A Helical Minibinder Against an Anti-Sigma Factor Antagonist

The target is an anti-sigma factor antagonist from Steroidobacteraceae, or possibly one domain of it, and the binder is an 81-residue miniprotein. All structures here are models, and every effect on binding reflects a computed interface score rather than a measurement.

Target sequence: MEPKDYTMDLDQKLSMGELRVDGEMTIYRANEVAQTLFASVRAHAGDVKLDLSEVSEFDTAGLQLVLMARRIVEANGHRLDLVRPSQCVAEVLDLCNVALTTDPTQAAA

Starting design: MKEERIERLLKLLEQFFENSEELAKIIKKQGEEELPEEFPDVVFSLIVRLIKRIKFDSKEVKKIFKKIFDFFEKVFRILFS

A model of the two together, with the target as the first chain:
């Protein structure tokens, strides 16, 4: 599979599929986070990398929002990967056994 | 260490059920009608992991089991009443 050159349409791909959520991803901010997160993934046409490095609190409401965003992206035939989880996010993901990516070839080891 | 992890798992499950109705309303307001299909599997996986870590007939095991039972009772109330 030959890679394409860097002649991508910059106007359509300026987001480059990277989104970031800052602050608390908890029930207390769930309405605000859902509104912005879902609008962002719906506006993007392609794979999404969701950066969680600036998330300061994370609970099961936050996890549900992330999984719903992943479903929205997957419904369009693409993938949502979680990148750079903060410590609090990483703890919840580990406890719930939620993978950062859904690509099984990454777990070949 | 393992006892702290079990307590964290139980806390996450309690948060889920305490907040599930409010969160469902928030998600519906954003145009989504259902929770992700994976989420029931995530909850079930958490419960299975708790059961697997409960190895013995201690008082702590019975207390954890009671919390799991109360959790299922709350789920039933929310979903069917």
């Amino acid at each position: 599979m030959e890679p394409k050159d860097y002649t991508m349409d910059l106007d359509q791909k300026l987001s480059m599929g990277e989104l970031r959520v800052d602050g608390e991803m908890t029930i207390y901010r769930a309405n605000e986070v859902a509104q912005t997160l879902f609008a962002s993934v719906r506006a993007h046409a392609g794979d999404v990398k969701l950066d969680l490095s600036e998330v300061s609190e994370f609970d099961t409401a936050g996890l549900q929002l992330v999984l719903m965003a992943r479903r929205i992206v997957e419904a369009n035939g693409h993938r949502l990967d979680l990148v750079r989880p903060s410590q609090c996010v990483a703890e919840v993901l580990d406890l719930c056994n939620v993978a950062l990516t859904t690509d099984p070839t990454q777990a070949a080891a | 260490m393992k006892e702290e992890r079990i307590e964290r798992l139980l806390k996450l499950l309690e948060q889920f059920f305490e907040n599930s109705e409010e969160l469902a309303k928030i998600i519906k307001k954003q145009g989504e009608e259902e929770l992700p299909e994976e989420f029931p599997d995530v909850v079930f996986s958490l419960i299975v992991r708790l059961i697997k870590r409960i190895k013995f007939d201690s008082k702590e095991v019975k207390k954890i089991f009671k919390k799991i039972f109360d959790f299922f009772e709350k789920v039933f109330r929310i979903l069917f009443s």

The starting design meets the target with two helices and their connecting loop. On helix 1, Arg5 and Arg8 form salt bridges with target Asp94 and Glu91, while Leu9 and Leu12 rest against target Leu95. Further along, binder Phe16 covers target Thr60 and Gln64, and binder Asn19, Glu22 and Leu23 gather around target Ile27. The loop brings Gln30 and Glu32 to target Phe38 and Arg42. Helix 2 sets Val42, Leu46 and Arg49 against target Leu67, Cys96 and Asn97, respectively.

All mutations are in the binder. Each candidate is built from, and compared with, the baseline, meaning the best design so far.

1. Glu32Ser leaves predicted binding about the same. The glutamate pairs with target Arg42 and lies against target Phe38, Met68 and Ile72, whereas serine makes only a hydrogen bond to that arginine. The binder shifts, and new hydrogen bonds from helix 1 to target Asp59 and Gln64 may offset the loss. The starting design remains the baseline.

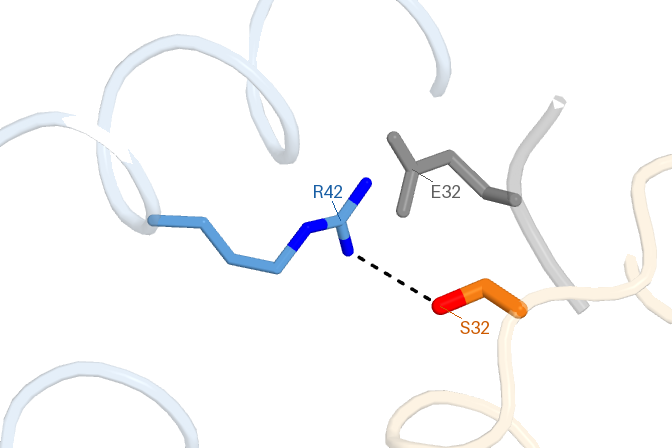
Glu32Ser beside target Arg42, with the old binder laid onto the new pose; the old side chain is gray, the new one orange and the target's residues blue. Here and below, any dashes link polar atoms that lie close in one sampled model; the text goes by what most predictions agree on, which may be fewer bonds.

2. Glu38Asp, Arg49Asn and Arg53Lys together are neutral by the score. Shortening residue 38 withdraws a negative charge from near target Glu74, but Asn49 gives up the arginine's hydrogen bond to target Asn97. Relief of repulsion and loss of contact may cancel. Position 53 has no lasting partner in either form.

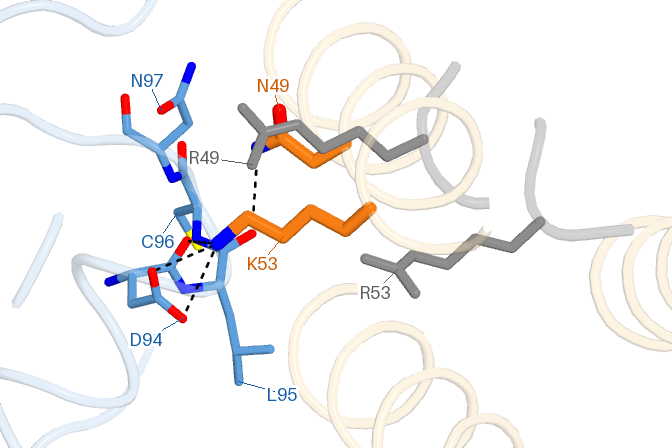
Arg49Asn and Arg53Lys with target Asp94, Leu95, Cys96 and Asn97.

3. With Asn19Gln, Leu46Ile and Arg53Lys, expected affinity is essentially unchanged. These conservative replacements keep their surroundings: Gln19 still touches target Ile27, Ile46 still touches target Cys96, and Lys53 stays unengaged. A hydrogen bond to target Thr60 passes from binder Phe16 to Gln15.

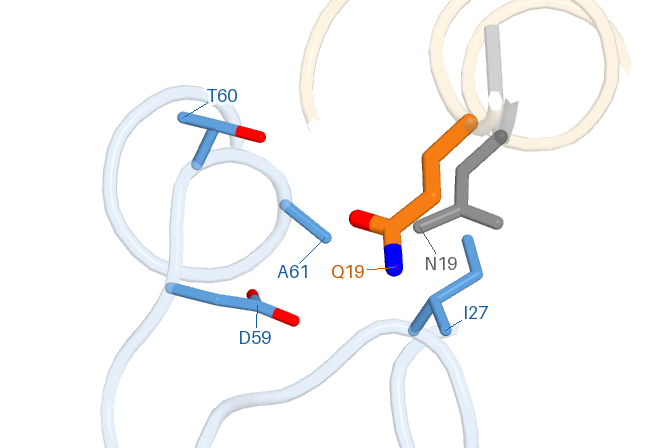
Asn19Gln with target Ile27, Asp59, Thr60 and Ala61.

4. Leu23Trp, Glu32Val and Arg49Asn make little difference to predicted binding. The tryptophan reaches target Met68 but leaves target Ile27 and Ala61. Val32 keeps part of the glutamate's nonpolar contact without its salt bridge, and residue 49 moves its hydrogen bond from target Asn97 to the backbone of target Leu95. These trades appear to balance, and none is retained.

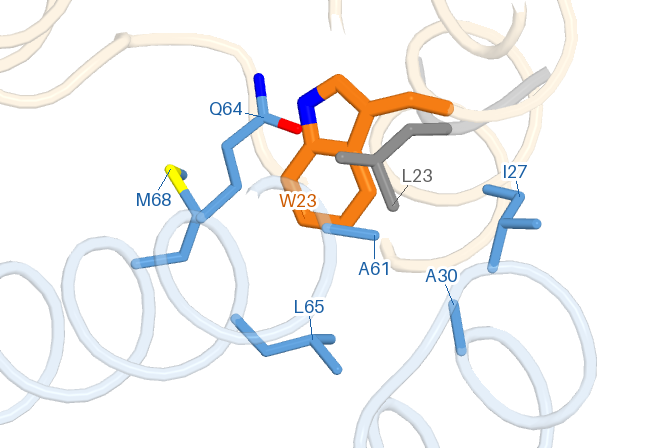
Leu23Trp among target Ile27, Ala61, Gln64, Leu65 and Met68.

5. The combination of Asn19Gln, Gln30Met and Arg53Lys is predicted to improve binding. In a shifted pose, residue 19 goes from simply touching target Ile27 to also hydrogen bonding with target Asp59, Thr60 and the backbone of Thr60 and Ala61. A glutamine amide suits such a site because it both donates and accepts hydrogen bonds. Lys53 now bonds to the backbone of target Asp94 and Leu95, while Met30 stays on target Ala34 and Gln35 but releases target Phe38 and Arg42. Candidate 3 has Gln19 and Lys53 without these bonds, so they seem to depend on the pose, and no single mutation can take the credit. All three enter the baseline.

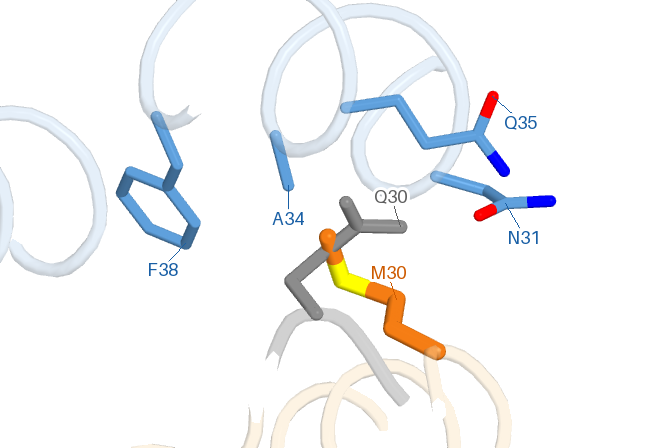
Gln30Met with target Asn31, Ala34, Gln35 and Phe38.

6. Predicted binding is weaker with Phe16Ala, Leu46Ile and Arg49Trp. Alanine lacks the ring that reaches target Gln64. Leu46, which in the new baseline nestles among target Leu63, Gln64 and Leu67, becomes an isoleucine touching only target Cys96. Trp49 forfeits a hydrogen bond to the backbone of target Asn97. Any of these losses could contribute.

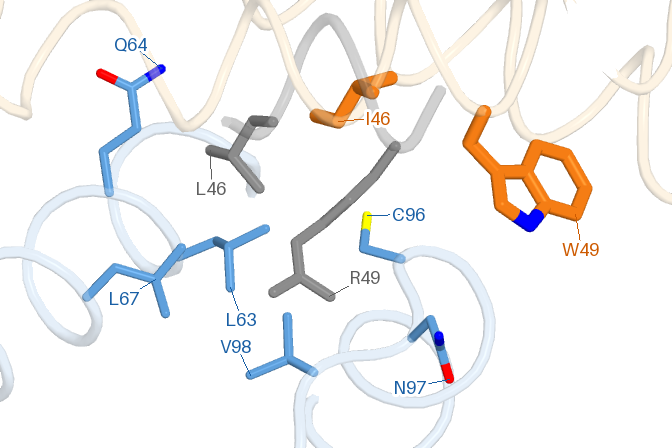
Leu46Ile and Arg49Trp with target Leu63, Gln64, Leu67, Cys96, Asn97 and Val98.

7. The candidate carrying Leu12Gln, Ser20Phe and Glu33Asp is inferior by the score. It cannot be placed reliably on the target, so only the old contacts offer clues. A polar amide replaces the leucine lying on target Leu95, and phenylalanine cannot reproduce the serine's hydrogen bond to target Gln64. Binder Glu33 has no steady contact to lose.

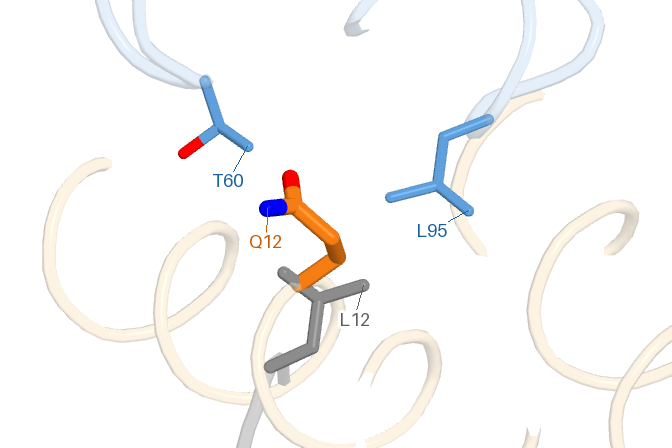
Leu12Gln with target Thr60 and Leu95.

8. Lys53Asn has no appreciable effect on expected affinity. The shorter side chain loses the hydrogen bonds to the backbone of target Asp94 and Leu95. New contacts elsewhere, including those of binder Gln15 with target Asp59 and Thr60, may compensate. Lysine stays in the baseline, although it appears dispensable.

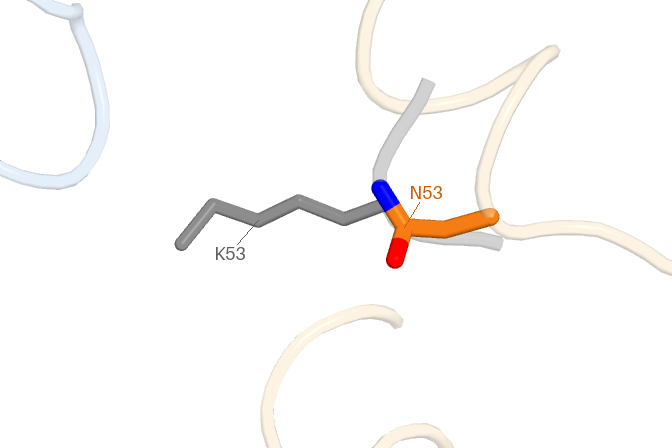
Lys53Asn, with the old binder laid onto the new pose and no target residue close enough to draw.

9. Leu35Tyr scores about level with the baseline. The leucine lies on a hydrophobic patch formed by target Phe38, Met68 and Ile72; the tyrosine instead hydrogen bonds to target Gln64. As the binder moves, its Arg5 regains a salt bridge with target Asp94 and its Gln19 loses part of its network, apparently an even exchange.

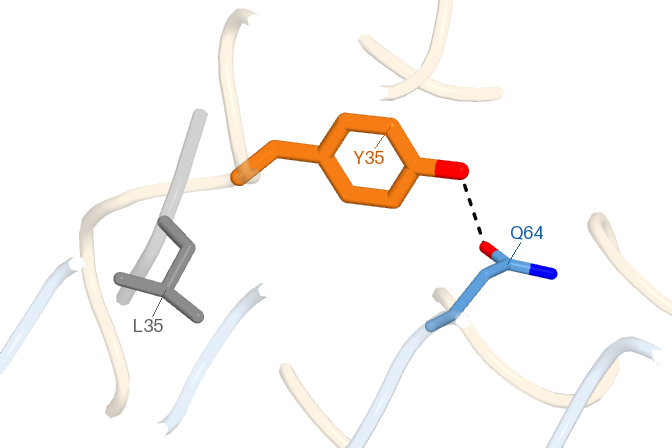
Leu35Tyr with target Gln64, the old binder superimposed on the new pose.

10. Phe16Gln, Glu33Thr and Lys53Thr are expected to reduce affinity. Gln16 replaces ring packing on target Gln64 with a hydrogen bond, Thr53 lets go of target Asp94 and Leu95, and residue 33 remains unengaged. The pose shifts and binder Gln19 loses backbone hydrogen bonds. Together with candidate 6, this suggests that the Phe16 ring is useful, though neither isolates it.

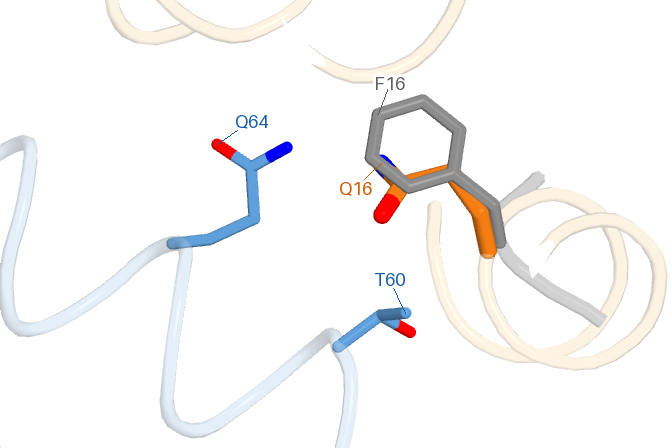
Phe16Gln with target Thr60 and Gln64.

11. Glu33Arg leaves predicted binding much as it is. Neither side chain holds a steady contact with the target, which may be why a charge reversal is tolerated at this loop position. The baseline keeps glutamate.

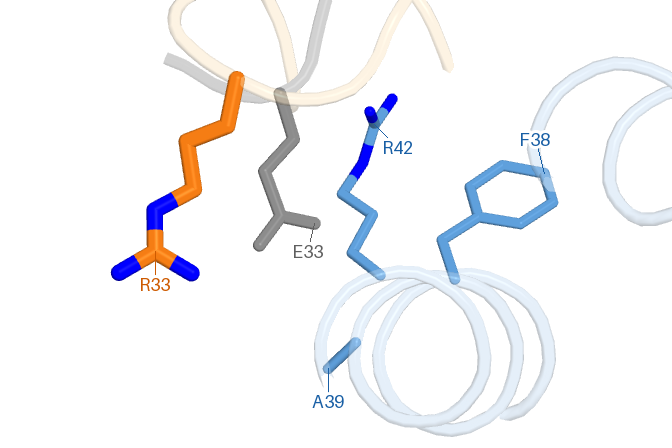
Glu33Arg with target Phe38, Ala39 and Arg42.

12. Glu33Asp is predicted to impair binding. Aspartate is as detached from the target as glutamate, and the contacts do not explain the result. The same mutation may account for some of the decline in candidate 7.

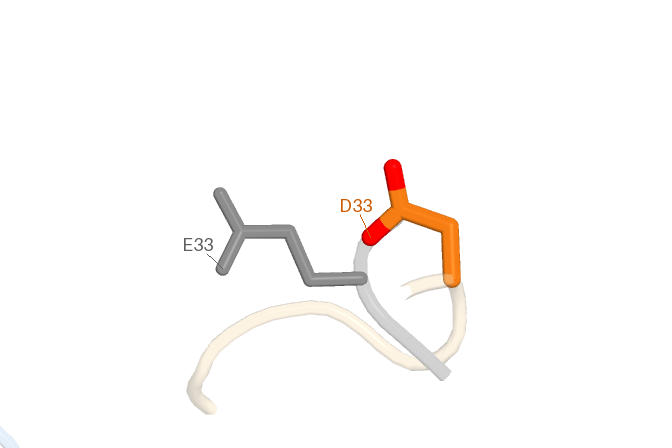
Glu33Asp, with the old binder superimposed on the new pose and no target residue within drawing range.

13. Met30Phe gives weaker predicted binding. The flexible methionine fits against target Ala34 and Gln35, and a rigid ring may be harder to accommodate there. This is only an inference, since the candidate's pose is uncertain.

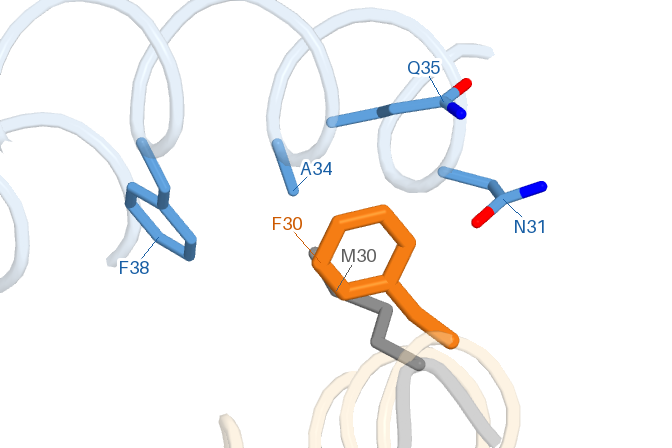
Met30Phe with target Asn31, Ala34, Gln35 and Phe38.

14. With Leu12His, Phe39Leu and Ile68Ala, the design is far inferior by the score. No trustworthy pose emerges. In the baseline, binder Leu12 and Phe39 make hydrophobic contact with target Leu95 and Met68, respectively. Binder Ile68, on helix 3, has no steady target partner, so trimming it might instead disturb the binder's own fold. The three effects cannot be separated.

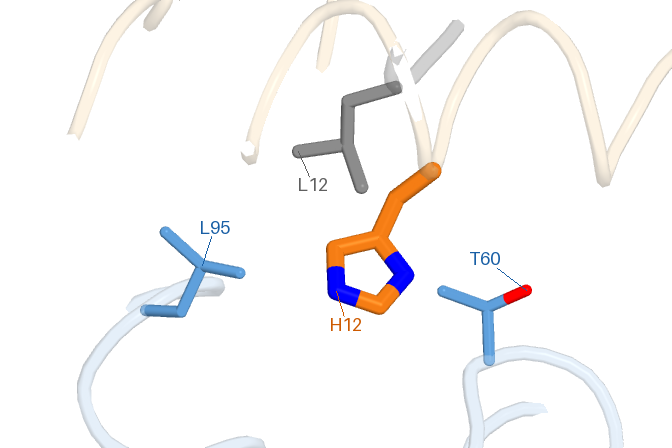
Leu12His with target Thr60 and Leu95, the candidate laid onto the earlier design's pose.

15. Leu35Gln is expected to enhance affinity greatly. The residue leaves target Phe38, Met68 and Ile72 and only grazes target Arg42, so its own contacts do not explain the gain. Elsewhere, binder Met30 disengages, while binder Arg5 pairs with target Asp94 and binder Arg8 and Gln15 settle on target Leu95 and Thr60. Glutamine may let the binder seat itself better overall. Leaving the patch and restoring the salt bridge seem insufficient by themselves, because tyrosine does both without benefit. Leu35Gln joins the baseline.

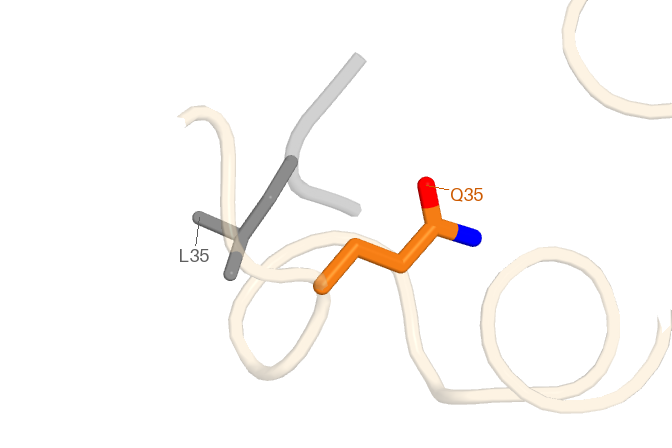
Leu35Gln, with the old binder laid onto the new pose and no target residue near enough to show.

16. Predicted binding is stronger with Ser45Glu. Serine scarcely reaches target Arg71, whereas the longer, negatively charged glutamate forms a salt bridge with it. Binder Glu38, Asp41 and Arg49 also gain contacts with target Met68, Arg71 and Val98, respectively, suggesting that the charge pair helps secure helix 2. The mutation is carried forward.

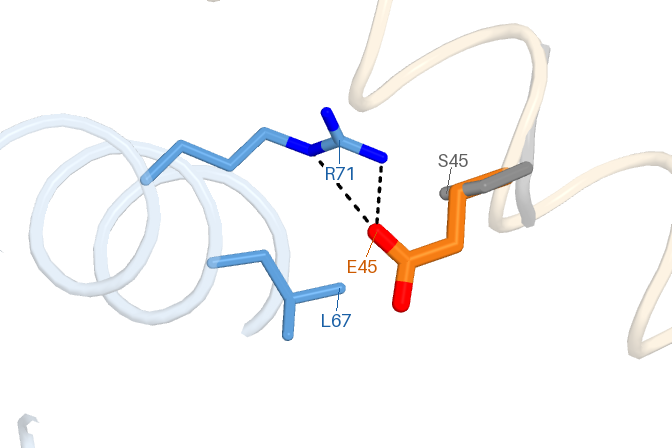
Ser45Glu with target Leu67 and Arg71.

17. Leu12Val is expected to reduce affinity. Leucine now spans target Thr60, Leu95 and Cys96, but valine, one carbon shorter, only brushes the first two. Nearby binder Arg5 and Gln15 lose contacts too. The site appears to need reach as well as hydrophobicity, and leucine stays.

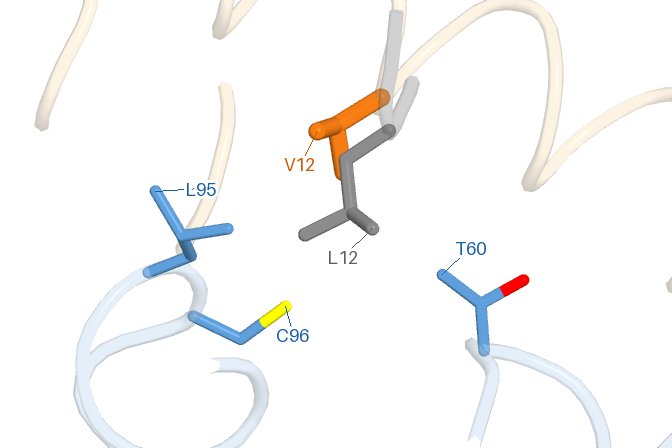
Leu12Val with target Thr60, Leu95 and Cys96.

The best design is candidate 16, which carries Asn19Gln, Gln30Met, Leu35Gln, Ser45Glu and Arg53Lys. Its interface is modelled with confidence, and its predicted binding is far stronger than that of the starting design.

Final design: MKEERIERLLKLLEQFFEQSEELAKIIKKMGEEEQPEEFPDVVFELIVRLIKKIKFDSKEVKKIFKKIFDFFEKVFRILFS

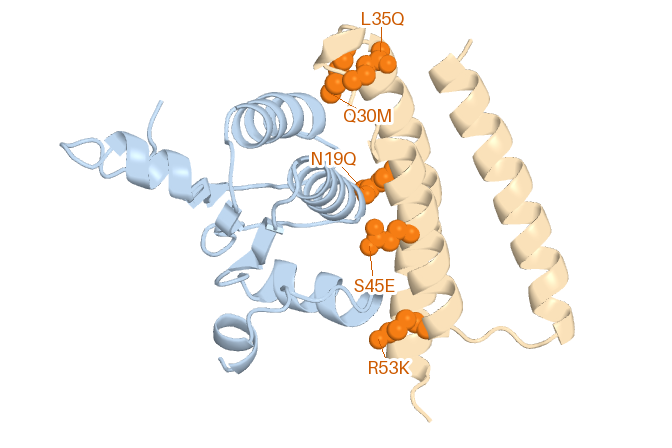
The final complex, with the target pale blue, the binder pale orange and the side chains that differ from the start as orange spheres.

Against this target, the predictions favor two helices that combine nonpolar packing with well-placed polar groups. On helix 1, they favor a full-length leucine at position 12 against target Thr60, Leu95 and Cys96 and, less certainly, an aromatic ring at 16 over target Thr60 and Gln64. The best model also uses a glutamine at 19 to hydrogen bond with target Asp59 through Ala61, a serine at 20 to bond with target Gln64, and a leucine at 23 against target Ile27 and Ala61.

On helix 2, nonpolar residues at 39, 42 and 46 cover target Leu63, Gln64, Leu67 and Met68, and the clearest preference is for a glutamate at 45 facing target Arg71. Binder Arg49 and Lys53 add hydrogen bonds to the target's backbone, although asparagine is tolerated at each in the settings tried. In the loop, glutamine is strongly favored at 35 despite making little contact.

The predictions argue against shortening residue 12 to valine, placing phenylalanine at 30 or placing aspartate at 33. On the weaker evidence of combined mutations, they also discourage polar residues at 12 and removal of the ring at 16.